The target is a bacterial DUF306 domain-containing protein.

Target sequence: MLYVLLGVAWLISFASSASSGDPKAPLNGPEPFPLLKEERLGELRLGLTEKEVKVKIPCKLKKGQEEYWAATGDFVQKWDYPDCGITLDMSSEGKGGKKTVSAILVTSPSLLQTKRAIGIGSTEQEVAAAYGDCQDKEMSETGRTFVAGSVYGGLIFSFGNGRVTSIFLGAGAE

Starting binder sequence: SEEKRQAQANSELTIVGFYVNGYRRLRGLMSPEKAQEMKDTIKERINGMMEKWKDNPEAQAKLEELMKEVED

All structures and binding effects described here are model predictions, not experimental findings.

Would mutating the binder's F to R at position 18 and L to K at position 29 be preferred over the running best, initially the starting design? No, the starting design is predicted to bind better. Both residues sit on helix 1, where F18 rests against target F33, Y152, G172 and A173, and L29 against target F168. The variant has no reliable pose. Charges probably suit these largely nonpolar patches poorly, though either mutation could be responsible.

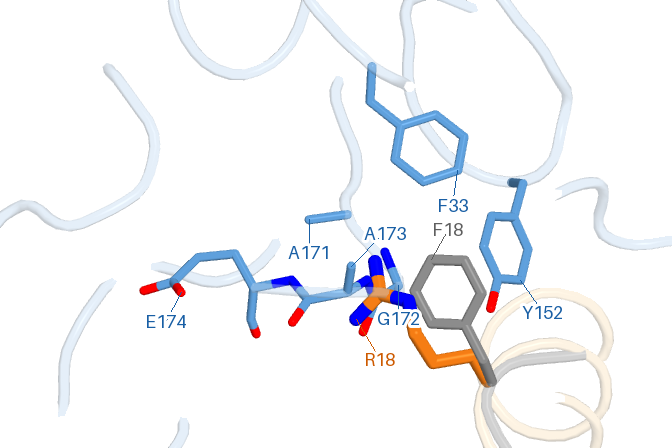
F to R at position 18, overlaid on the earlier pose near target F33 and Y152, with the old side chain gray, the new one orange and target residues blue. Only one of the repeated predictions is pictured each time, with dashes for its possible hydrogen bonds; the description keeps to bonds found in a majority of the models.

Is it correct to say that N to S at position 21 outperforms the running best? Correct; it is predicted to bind far better and becomes the running best. On helix 1, N21 touches target W69 and T72 and hydrogen-bonds to the A171 backbone. Serine keeps the W69 contact but lies against target G172 and bonds to that backbone instead. A shorter side chain seems to fit this spot more comfortably.

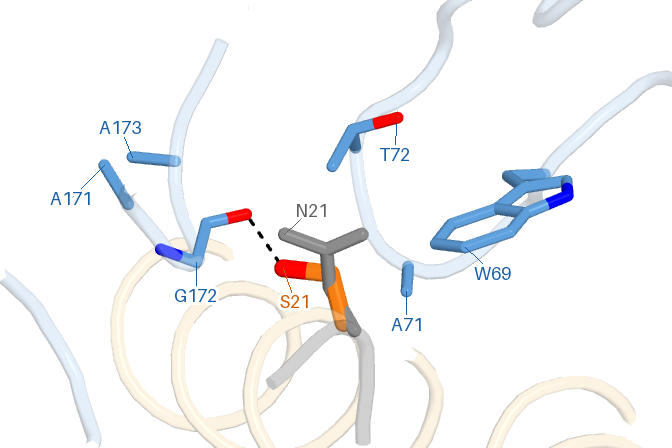
N to S at position 21, near target W69, A171 and G172.

Is predicted binding better after L to F at position 26, L to Q at position 29 and E to Q at position 69? No, it is far worse. Binder L26 and L29 cover a hydrophobic patch formed by target V151, I156 and F168, while E69 on helix 3 hydrogen-bonds to the backbone of target A70 and A71. No dependable pose emerges. Added bulk at 26, polarity at 29 or lost charge at 69 could each contribute.

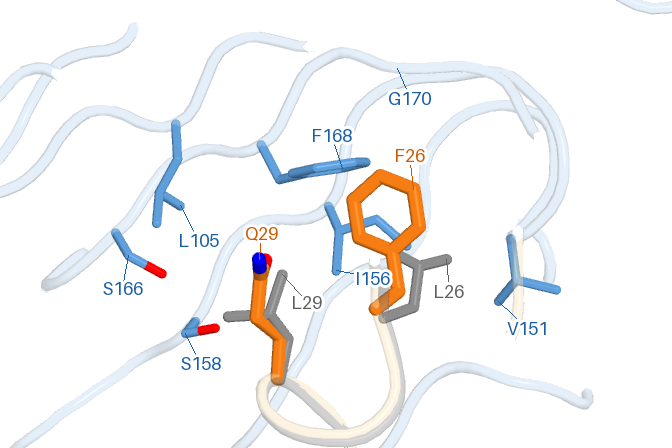
L to F at position 26 and L to Q at position 29, overlaid on the earlier pose near target V151, I156 and F168.

What is the expected effect of I to V at position 15 with K to E at position 34? They are expected to diminish binding greatly. Binder I15 has no lasting target contact, but K34 on helix 2 hydrogen-bonds to the target's E138 backbone and lies against M139 and E141. The variant's placement is uncertain. Reversing the charge beside two glutamates is the likelier cause, although it is not tested alone.

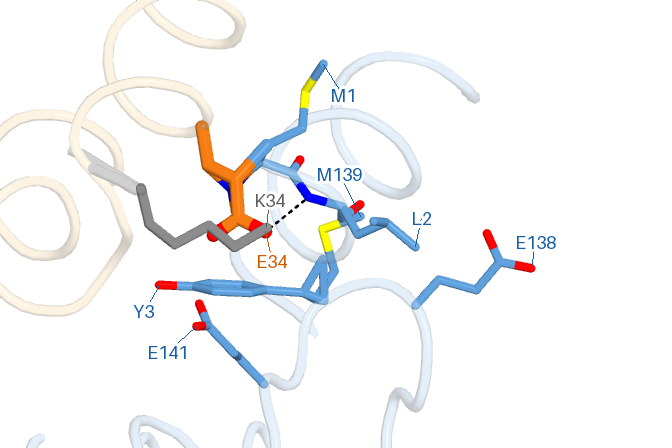
K to E at position 34, near target E138, M139 and E141.

Would a variant with V to I at position 20, Y to N at position 23 and R to Q at position 45 be preferred over the running best? No, the running best is predicted to bind better. Isoleucine keeps valine's contact with target A71, and position 23 has no consistent contact either way. On helix 2, glutamine loses arginine's faint touch on target P23. The pose shifts and binder K62 no longer rests on target A70, but these small differences do not clearly explain the decline.

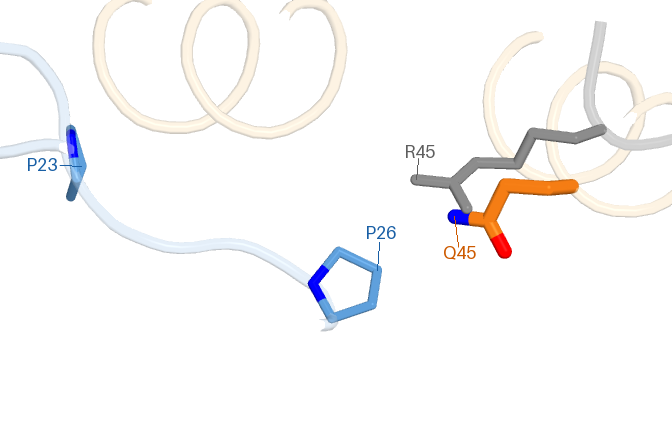
R to Q at position 45, near target P23 and P26.

Is it correct to say that E to R at position 65 outperforms the running best? Incorrect; it is predicted to underperform. Both side chains reach from helix 3 to target A70, but with arginine the pose shifts and binder K62 loses its hydrogen bond and packing there. A second positive charge about one turn from K62 may unsettle that lysine.

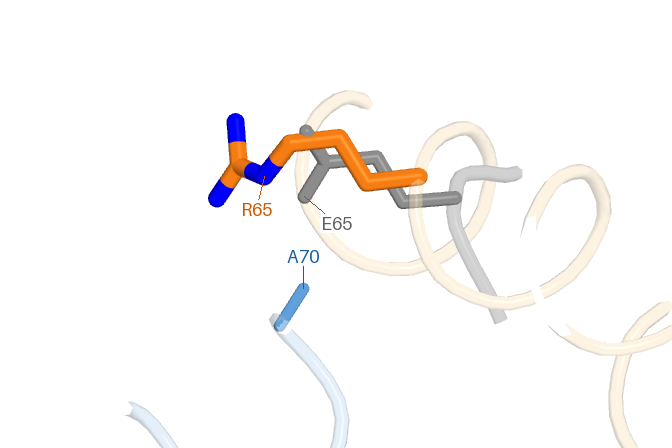
E to R at position 65, beside target A70.

Is predicted binding better after K to R at position 34 and L to T at position 66? No, it is worse. Arginine stays against target M139 and E141 but lacks lysine's bond to the E138 backbone. On helix 3, leucine covers target A70 and A71, whereas the smaller, more polar threonine only grazes A71. Binder S21 also loses its bond to target G172. Either mutation may be loosening the fit.

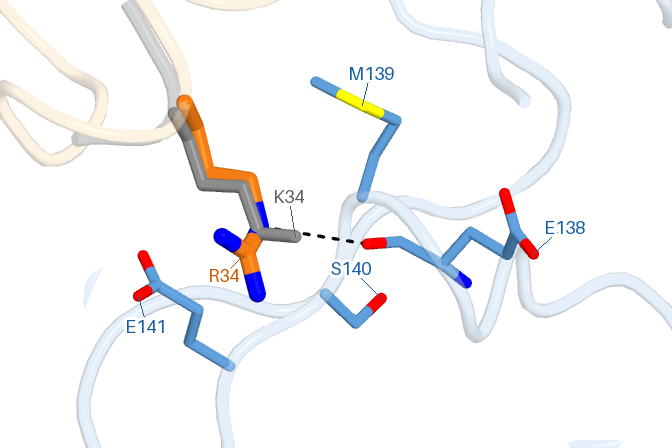
K to R at position 34, near target E138, M139 and E141.

What is the expected effect of Y to F at position 19? It is expected to leave binding about the same, so the running best stays. Tyrosine on helix 1 contacts target P23 and Y152, while phenylalanine meets E174 instead, and binder F18 slips off target F33 and Y152. The hydroxyl appears dispensable despite this rearrangement.

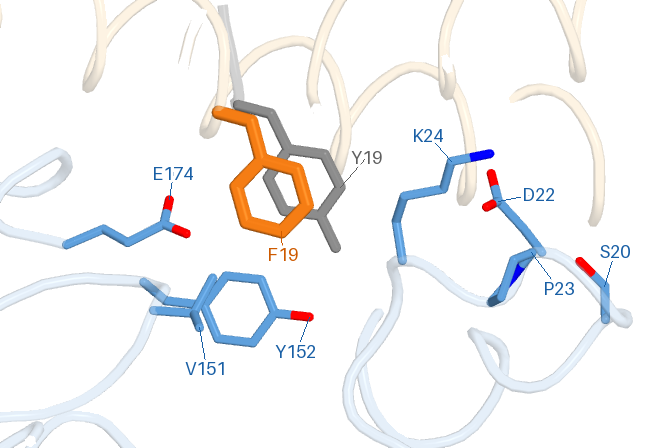
Y to F at position 19, near target P23, Y152 and E174.

Would Y to T at position 19 with R to K at position 25 be preferred over the running best? No, the running best is predicted to bind far better. From helix 1, R25 forms a salt bridge with target D89, hydrogen-bonds to S102 and the A171 backbone, and lies against W69 and F168. The variant cannot be placed reliably. Lysine keeps the charge but probably cannot replace arginine's flat group of hydrogen-bond donors, and losing the ring at 19 may also matter.

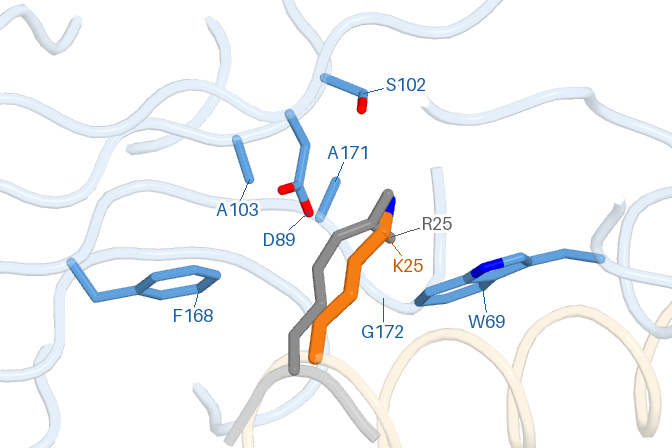
R to K at position 25, near target W69, D89, S102 and F168.

Is it correct to say that L to R at position 26 with K to R at position 34 outperforms the running best? Incorrect; it is predicted to underperform. R26 keeps leucine's hydrophobic partners and adds hydrogen bonds to the backbone of target V151, Y152 and G170. However, R34 lacks the bond to target E138, and binder R25 loses its bond to target A171. The new bonds may not repay those losses and the cost of putting a charge on a nonpolar surface.

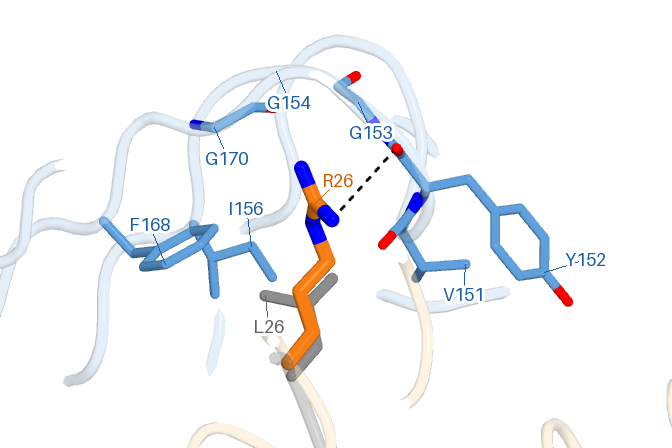
L to R at position 26, near target V151, Y152, I156 and F168.

Is predicted binding better after Y to W at position 19, R to N at position 24 and E to S at position 69? No, it is far worse. In the running best, Y19 touches target P23 and Y152, and both R24 on helix 1 and E69 lean on target W69. No trustworthy pose results. Shortening both side chains may uncover that tryptophan, though the larger ring at 19 could also interfere.

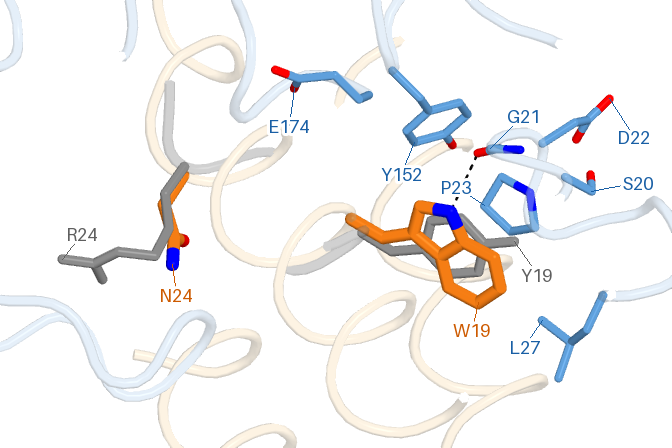
Y to W at position 19 and R to N at position 24, with target P23, Y152 and E174.

What is the expected effect of R to Q at position 25? It is expected to diminish binding greatly. Glutamine is shorter and neutral, so it cannot supply arginine's salt bridge to target D89, and the variant has no well-defined pose. Because this mutation comes alone, it points directly to R25 as an anchor.

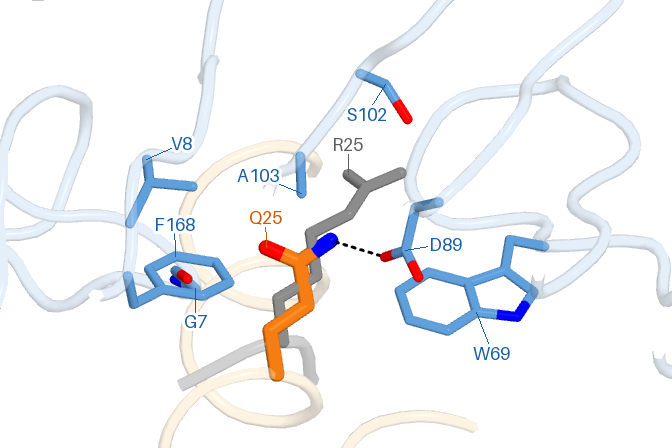
R to Q at position 25, near target W69, D89 and S102.

Would R to E at position 25 be preferred over the running best? No, the running best is predicted to bind better. The binder adopts a different pose, in which glutamate pairs with target K78 and touches L105 and F168 but sits near the like charge of D89. This alternative may explain why the decline is milder than with glutamine, yet it does not replace arginine's network.

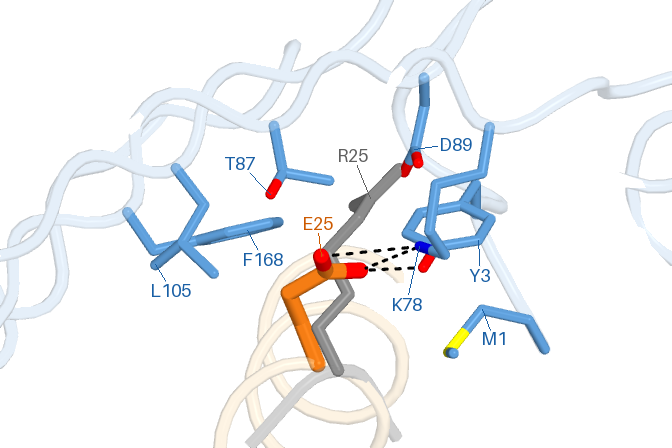
R to E at position 25, with the old binder overlaid on the new pose, near target K78, D89 and F168.

Is it correct to say that S to G at position 11 with S to A at position 21 outperforms the running best? Correct; the pair is predicted to bind far better and is carried forward. Position 11, on helix 1, has no sustained target contact before or after. Alanine stays against target W69 but gives up the bond to G172, and binder F18 loses contact with target F33 and Y152. The contacts do not explain the gain. Alanine's small size and liking for helices may help, but the two mutations are not separated.

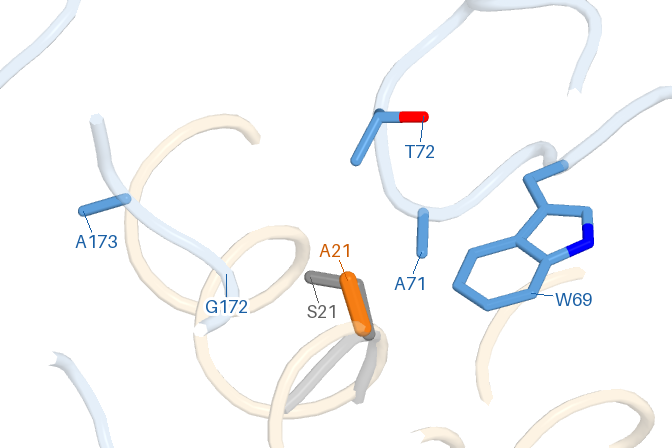
S to A at position 21, near target W69 and G172.

Is predicted binding better after M to L at position 38 and R to T at position 45? No, it is worse. On helix 2, methionine spans target M139, V151 and Y152, while leucine reaches only Y152. Threonine loses arginine's packing and backbone hydrogen bond at target P23. The pose shifts, and new contacts near the target's N-terminus apparently fail to compensate for the shorter side chains.

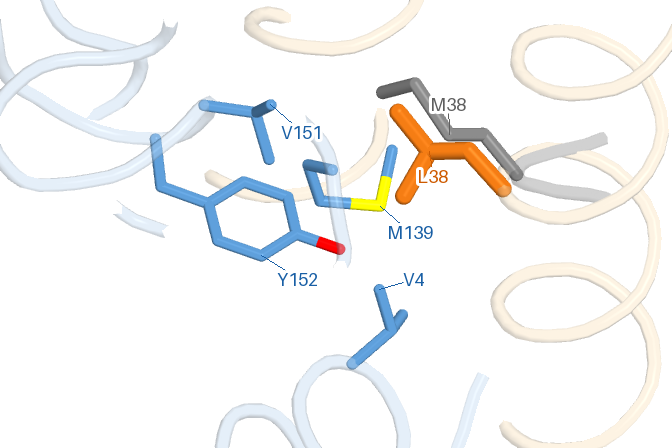
M to L at position 38, near target M139, V151 and Y152.

What is the expected effect of G to V at position 17 with R to N at position 25? They are expected to diminish binding greatly. G17 on helix 1 just brushes target A71, so valine might crowd it, while asparagine lacks the length and charge for R25's bridge to target D89. No convincing pose is found. Given the glutamine result, losing arginine could be enough.

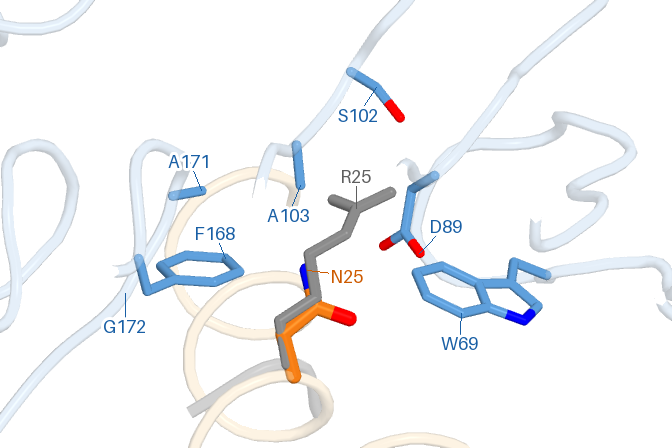
R to N at position 25, near target W69, D89 and S102.

Would R to Y at position 24 with K to R at position 34 be preferred over the running best? No, the running best is predicted to bind far better. Tyrosine keeps the contact with target W69 but forfeits arginine's salt bridge to E67. R34 gains a bridge to target E141 while again missing the E138 backbone. Binder E65 and E69 also lose contacts at target A70 and W69, suggesting a weakened hold by helix 3.

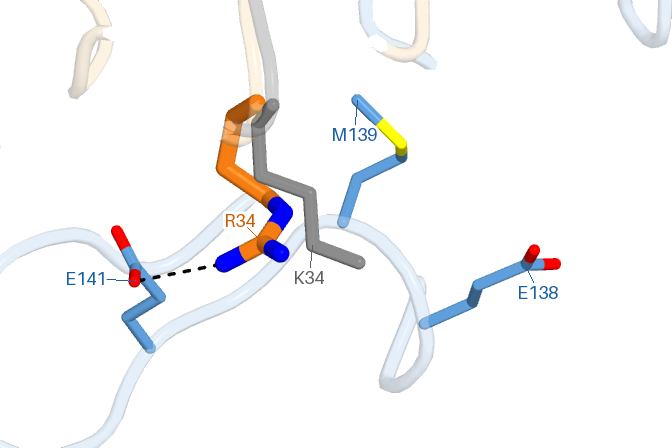
K to R at position 34, beside target E138, M139 and E141.

Is it correct to say that G to A at position 22, L to V at position 26 and T to K at position 41 outperform the running best? Correct; the variant is predicted to bind better and takes its place. On helix 1, alanine meets target Y152, where glycine only skims A171 and G172. Valine keeps target I156 and F168, leaving V151 to binder M30. On helix 2, position 41 moves from target D22 to L27. The pose shifts and binder F18 regains target F33 and Y152. Packing may be better shared, but no single mutation can be credited.

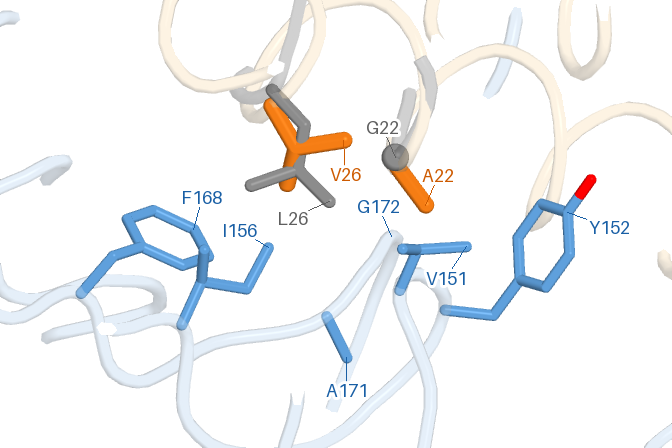
L to V at position 26 and G to A at position 22, near target Y152, I156 and F168.

This design is the overall best, with a confidently modelled interface and predicted binding far better than the start. It carries S to G at position 11, N to A at position 21, G to A at position 22, L to V at position 26 and T to K at position 41.

Final binder sequence: SEEKRQAQANGELTIVGFYVAAYRRVRGLMSPEKAQEMKDKIKERINGMMEKWKDNPEAQAKLEELMKEVED

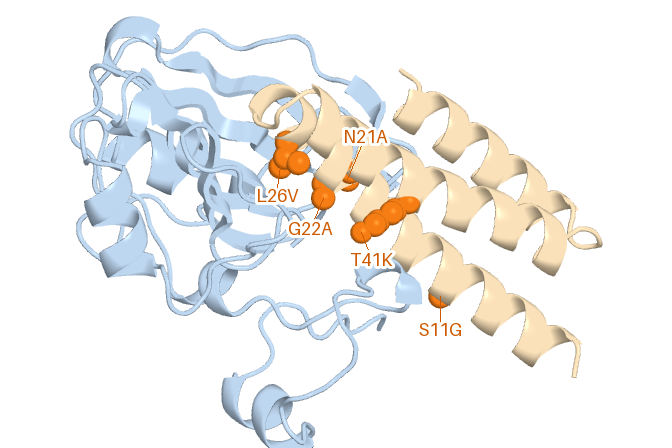
The final complex, with the target pale blue, the binder pale orange and side chains that differ from the start as orange spheres.

For this target, the predictions favor a binder anchored by arginine at 25, facing target D89 and S102 between W69 and F168. They favor a small residue at 21 against target W69. Mutations made in combination also suggest hydrophobic side chains at 18, 26 and 29 for the surface around target F33, Y152, I156 and F168, and methionine at 38 beside target M139. Tyrosine and phenylalanine both serve at 19.

Around the edges, the favored design keeps R24 opposite target E67, K34 at the target's E138 backbone, and K62, E65, L66 and E69 along target A70 and A71. The predictions argue most directly against replacing R25 or placing arginine at 65, and more tentatively against charges on the hydrophobic face or either glutamate or arginine at 34.